The surface that the binder covered on UPF0235 protein KHX55_00235, from Pseudomonadota, was a patch of strands and adjoining loops. It mixed aromatic and positively charged side chains with a loop bearing a proline and a glutamate.

Target sequence: MHRVWEKSSRGIILRVRLAPNSSSCRKNGFFVTPEGEEYLKINVISVPEKGKANKELIAYLAKSLKMAKNEFEIISGELDRYKKILVRTDSENAAAQISRWTEEA

Starting design, a helical minibinder of 93 residues: HRLFAGLGEAGMRKTVQRVMMDVLFPEYGLEPVFENASPNQLRVLLRMWKDLADELLEFAKEHNPTEEEMKEAIRKLWEEKRAYYERLVRAAQ

Computed backbone of the complex, before any changes:
């Protein structure tokens, strides 16, 4: 239904809308931008300063997808709630896992 | 420095819309307006978004702005247009 990721030459690009200052780390549905880009809404607990929310987001993704933190890189939106995150993988199994995990929101 | 350096027109339009979201969603509360819109209201909002993006793309091509200059242009344009669009959205139900 919603597709919040795409394949690239460097791996998989995941689109996330980050919401800091939440009660828990969790997926919180989807948002479609006015231009039609789909983002997975993810809540994190930490405040949005000094990269704390970004670090918590990466930790949450790594744990959720059972991958190492260093396989994730924020490639767009470092200081923005709307982020594009590169997941460095060339595995079809990882792409299927990402697809299933993002669809369970 | 220059927000659009090295971008073609498609990249510029994408970047304009990204910066529009960065300003209009947090500063003017448009994010919940889009999220909660009825189908008729969403149609109005998408037309509005396209019209604003087209005008701001023209500004970007002409002025080659920094990010802050682009944000200020977005604020000025929205403040000029908001009463009109808010009325259209209310009327759309």
């Amino acid at each position: 239904m919603h597709r919040v990721w795409e394949k690239s030459s460097r791996g998989i690009i995941l689109r996330v809308r980050l919401a800091p200052n939440s009660s828990s780390c969790r997926k919180n549905g989807f948002f479609v931008t006015p231009e039609g880009e789909e983002y997975l809404k993810i809540n994190v607990i930490s405040v949005p300063e000094k990269g704390k929310a970004n670090k918590e987001l990466i930790a949450y993704l790594a744990k959720s997808l059972k991958m190492a933190k260093n396989e994730f890189e924020i490639i767009s939106g470092e200081l923005d709630r709307y982020k594009k995150i590169l997941v460095r993988t060339d595995s079809e199994n990882a792409a299927a896992q990402i697809s299933r995990w993002t669809e369970e929101a | 420095h220059r927000l659009f350096a090295g971008l073609g027109e498609a990249g510029m339009r994408k970047t304009v819309q990204r910066v529009m979201m960065d300003v209009l969603f947090p500063e003017y509360g448009l994010e919940p307006v889009f999220e909660n819109a009825s189908p008729n209201q969403l149609r109005v909002l998408l037309r509005m978004w396209k019209d604003l993006a087209d005008e701001l793309l023209e500004f970007a091509k002409e002025h080659n702005p920094t990010e802050e200059e682009m944000k200020e242009a977005i604020r000025k344009l929205w403040e000029e247009k908001r009463a009109y669009y808010e009325r259209l959205v209310r009327a759309a139900q």

Target R17, F31, V32, T33, G36, K41 and Y82 lay in strands, and P34, E35 and R81 in loops. No experiment stood behind the structures or binding outcomes here; all were computed predictions. Every swap was made in the binder, and each mutant was compared with the parent sequence, meaning the best design up to that point.

Introduced into the starting design, Q17->M/L46->A was predicted to impair binding. Binder Q17, in helix 1, had rested against target E35, and binder L46, in helix 3, against target P34. The mutant could not be placed reliably on the target, so its new contacts were unknown, and either swap could have been responsible.

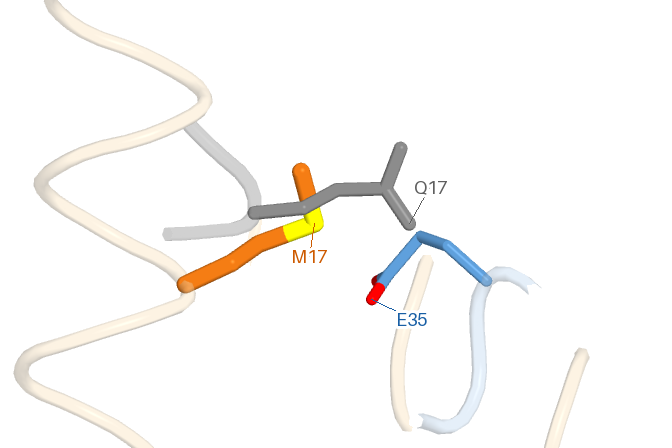
Q17->M near target E35, with the old side chain gray, the new one orange and target residues blue. Here and below, any dashes link polar atoms that lie close in one sampled model; the text goes by what most predictions agree on, which may be fewer bonds.

The binder bearing E31->D/L46->F was modelled as engaging the target less tightly than the parent sequence. Binder E31, in helix 2, had formed salt bridges with target R17 and R81, and had both touched and hydrogen-bonded to target Y82. The shorter aspartate may have fallen out of reach, but the binding geometry was uncertain and position 46 had also changed.

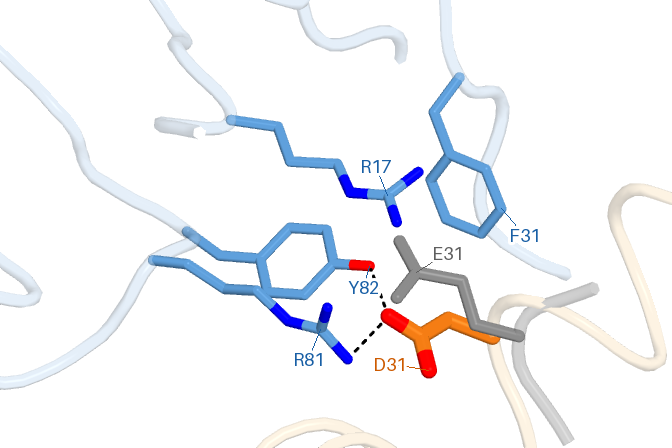
E31->D beside target R17, F31, R81 and Y82.

Following K14->L/M21->A, both in helix 1, the target was expected to be bound less well. Binder K14 had sat near the like-charged target K84, while binder M21 had lain against target T33 and Y82. No dependable complex emerged, but losing the methionine's bulk plausibly outweighed any relief from repulsion.

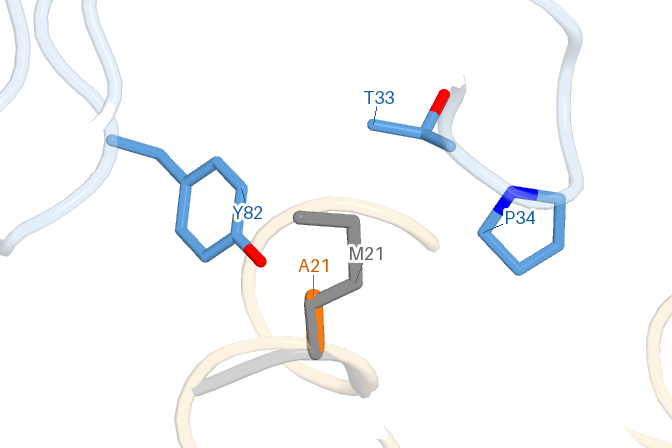
M21->A, laid onto the parent's pose, with target T33, P34 and Y82.

When D22->A/E31->M went into the binder, predicted affinity fell. Alanine removed a helix 1 charge close to target D80, another acid, but methionine could not replace the salt bridges of binder E31. That loss may have dominated, although the mutant's placement was unresolved.

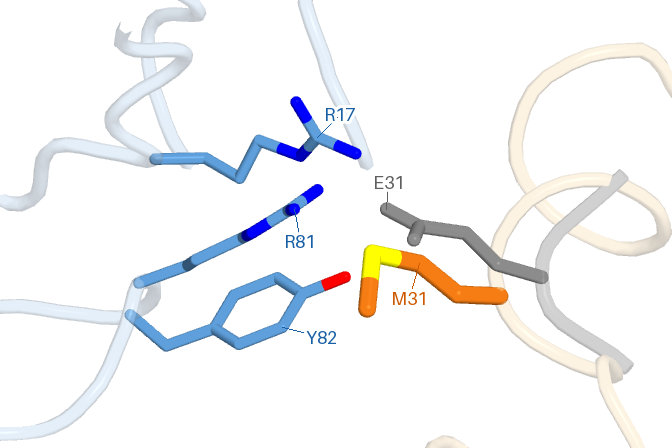
E31->M with target R17, R81 and Y82.

With M21->W/R82->K in place, the target was predicted to be held far more tightly. Binder W21 kept the methionine's contacts with target T33 and Y82, extended across target P34 and E35, and hydrogen-bonded to that glutamate. Elsewhere, binder E31 met target F31, binder L42 met target V32, and binder W49 gained a hydrogen bond to target E35. Binder position 82, in helix 4, had no persistent contact before or after, so tryptophan's broad ring and NH donor were the likelier cause, though untested alone. This mutant became the parent sequence.

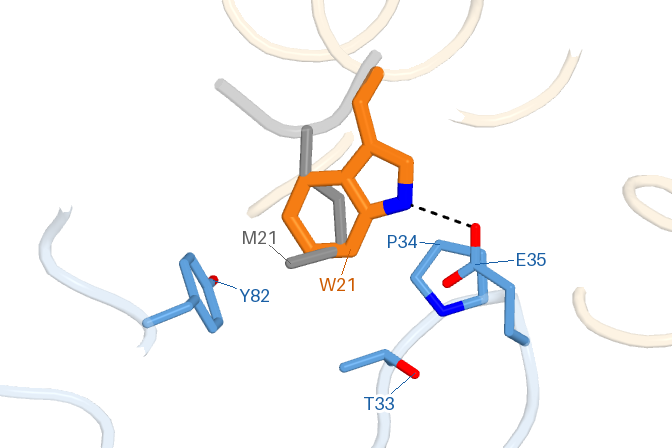
M21->W with target T33, P34, E35 and Y82.

The Q17->Y/E35->K mutant showed much weaker computed binding than the new parent sequence. Binder Q17 had touched target E35, while the binder's own E35, in helix 2, had formed salt bridges with target R17 and K41 and leaned on target F31. Lysine would presumably be repelled by those basic residues, though no trustworthy arrangement was available to confirm it.

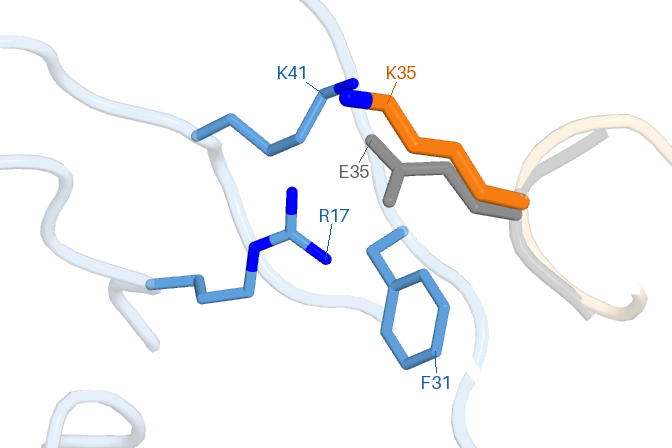
Binder E35->K, laid onto the parent's pose, with target R17, F31 and K41.

Swapped into the parent sequence, L46->T/W49->I sharply impaired predicted binding. Both original helix 3 residues had contacted target P34, and binder W49 had hydrogen-bonded to target E35. The new contacts could not be established, but the smaller side chains probably covered the proline less well, and isoleucine had no side-chain donor.

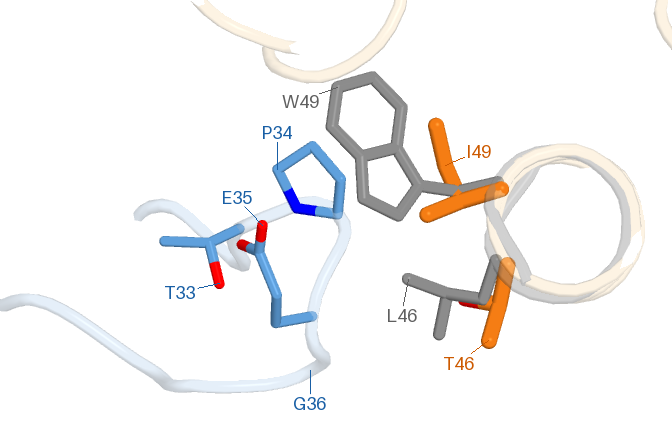
L46->T/W49->I, laid onto the parent's pose, with target T33, P34, E35 and G36.

The binder bearing E31->D/E35->V was predicted to engage the target far less tightly. These glutamates had together paired with target R17, K41 and R81. Shortening one and making the other nonpolar likely disrupted that network, and the mutant found no well-defined position.

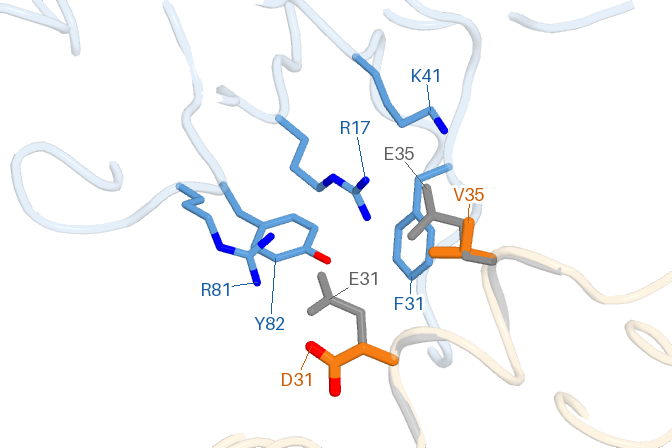
E31->D/E35->V, laid onto the parent's pose, with target R17, F31, K41, R81 and Y82.

After F34->W/E35->D, modelled binding was much poorer. Binder F34, in helix 2, had nestled against target F31 and P34, next to the salt bridges of binder E35. Tryptophan may have crowded that space, or aspartate may have been too short despite keeping the charge; the uncertain structure could not distinguish these possibilities.

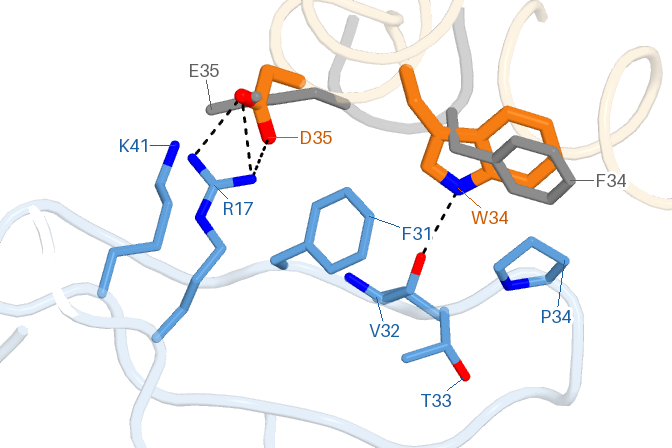
F34->W/E35->D with target R17, F31, V32, T33, P34 and K41.

When E31->Y/L42->I was introduced, predicted affinity fell steeply, and the binder's orientation became unclear. Tyrosine lacked the charge that had paired with target R17 and R81. That seemed a larger disturbance than reshaping binder L42, the helix 3 contact with target V32, but the swaps were not separated.

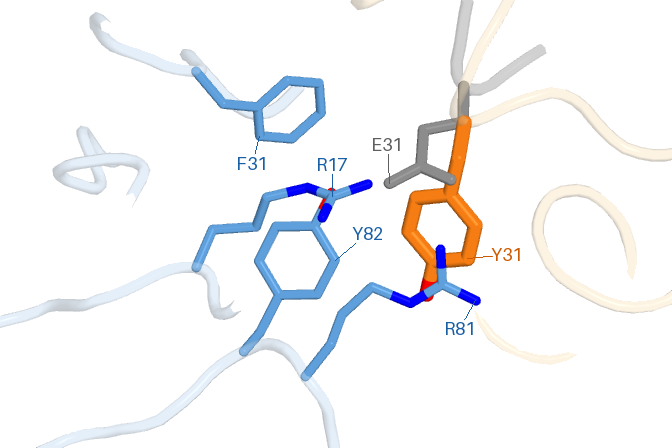
E31->Y with target R17, F31, R81 and Y82.

With E35->Q/L42->E, the target was expected to be held far more weakly. Glutamine kept the glutamate's length without its charge for target R17 and K41, while position 42 put an acid where leucine had met the nonpolar target V32. Either could have been costly, and no credible binding mode remained to examine.

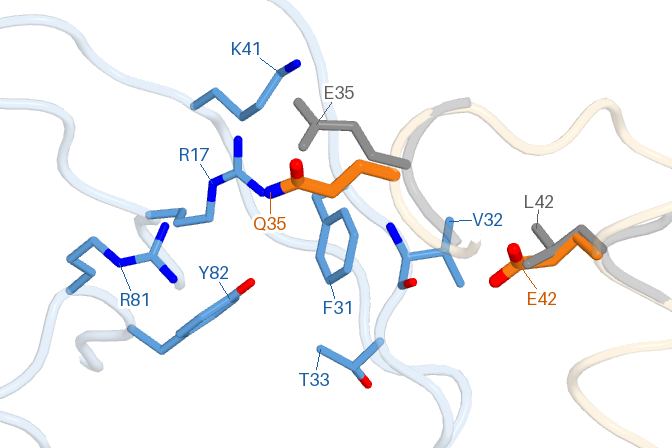
E35->Q/L42->E, laid onto the parent's pose, with target R17, F31, V32, T33, K41, R81 and Y82.

The E35->N/L42->F mutant showed much weaker predicted binding than the parent sequence. Neutral asparagine could not sustain the salt bridges to target R17 and K41, and phenylalanine may have fitted poorly against target V32. Where either side chain ended up was uncertain.

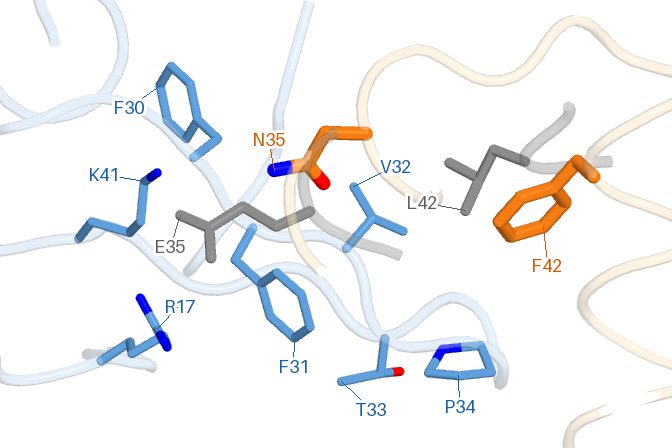
E35->N/L42->F with target R17, F30, F31, V32, T33, P34 and K41.

Placed in the parent sequence, W21->M/F34->W greatly impaired computed binding and left the complex ill-defined. Restoring methionine gave up the ring that had spanned target T33 to E35 and hydrogen-bonded to the latter. This fitted an important role for binder W21, but enlarging binder F34 beside target F31 and P34 could also have contributed.

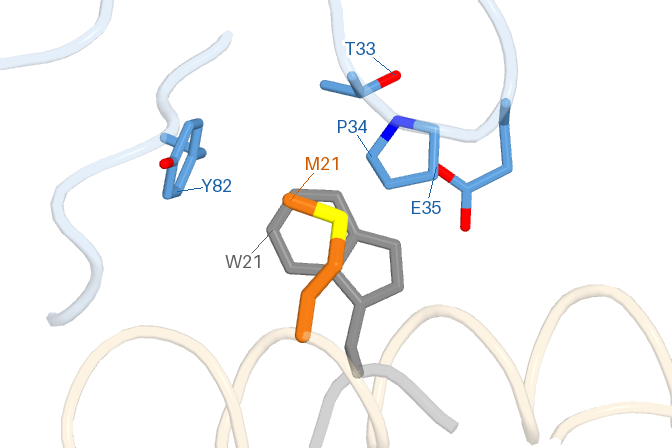
W21->M with target T33, P34, E35 and Y82.

The binder carrying E31->D/E35->M was modelled as engaging the target far less tightly. Methionine might have preserved the contact with target F31, but not the salt bridges to target R17 and K41, while aspartate offered less reach toward target R81. Without a reliable structure, this remained an inference.

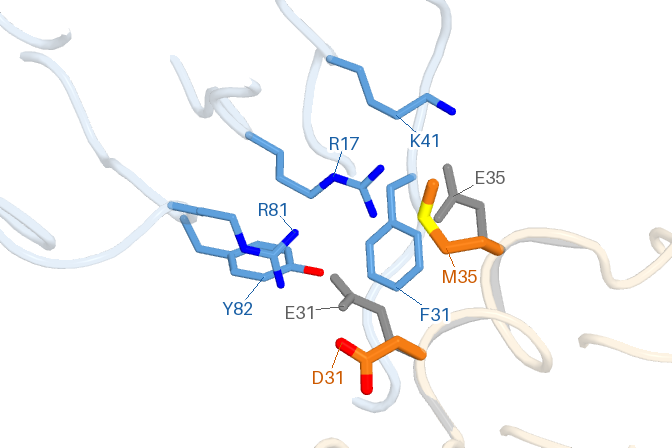
E31->D/E35->M, laid onto the parent's pose, with target R17, F31, K41, R81 and Y82.

Following Q17->R/P26->F, both in helix 1, the target was predicted to be bound better. Binder R17 lay against target E35 as glutamine had, perhaps adding charge attraction, though no salt bridge appeared. Binder P26 had made no lasting contact, and F26 only grazed target Y82. Binder F25 gained contact with that tyrosine, while binder E31 lost its contact with target F31. Removing proline may also have steadied the helix, but neither swap could be credited alone. Both were carried forward.

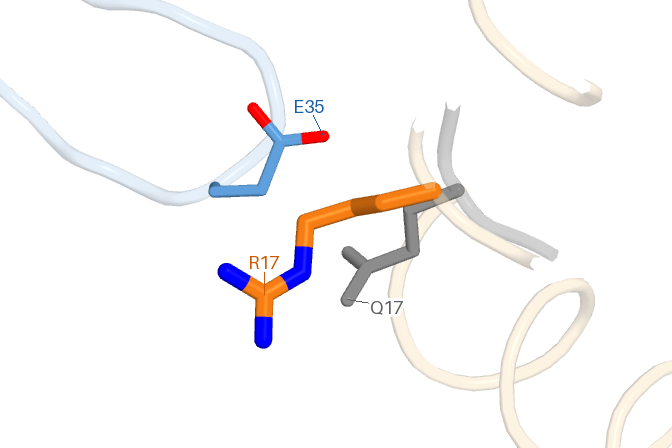
Binder Q17->R beside target E35.

When D22->E/L46->Q went into that parent sequence, predicted affinity rose. Binder Q46 retained leucine's contact with target P34 and added a hydrogen bond to the backbone of target T33, while binder F26 settled against target Y82. Binder position 22 had no consistent contact in either form. The new hydrogen bond was thus a plausible explanation, though never isolated, and both swaps were kept.

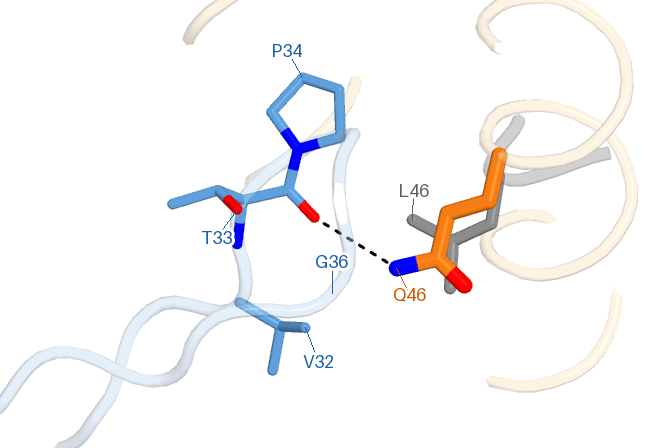
L46->Q with target V32, T33, P34 and G36.

That mutant was the best design overall, with a confidently modelled interface and far better predicted binding than the start. It carried Q17->R/M21->W/D22->E/P26->F/L46->Q/R82->K.

Final sequence: HRLFAGLGEAGMRKTVRRVMWEVLFFEYGLEPVFENASPNQLRVLQRMWKDLADELLEFAKEHNPTEEEMKEAIRKLWEEKKAYYERLVRAAQ

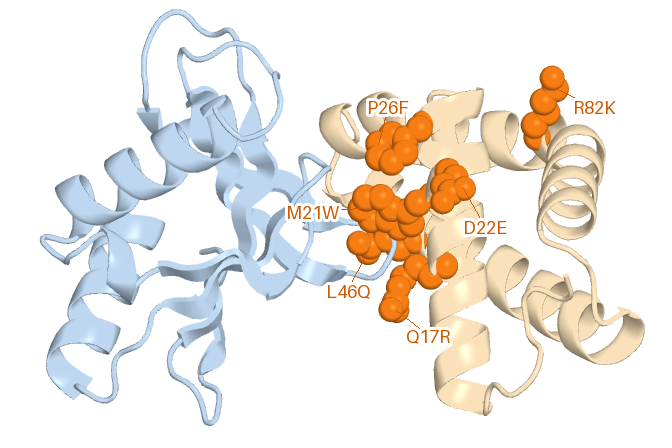
The whole final complex, with the target pale blue, the binder pale orange and side chains that differ from the start as orange spheres.

The predictions favored a binder that enclosed the target's P34 and E35 loop with large side chains, some able to donate hydrogen bonds. Tryptophans at binder positions 21 and 49 covered the proline and bonded to the glutamate, binder Q46 reached the backbone of target T33, and binder R17 flanked target E35. Around them, phenylalanines at binder positions 25, 26 and 34 together covered target F31, P34 and Y82, and binder L42 met target V32.

The predictions also favored glutamates at binder positions 31 and 35, facing target R17, K41 and R81. Every mutant that shortened, neutralized or reversed either acid fared worse. Other changes to avoid were smaller side chains at binder positions 21 and 49, tryptophan at 34, isoleucine, glutamate or phenylalanine at 42, and alanine, threonine or phenylalanine at 46. Because swaps always came in pairs, each of these cautions rested on a combined effect.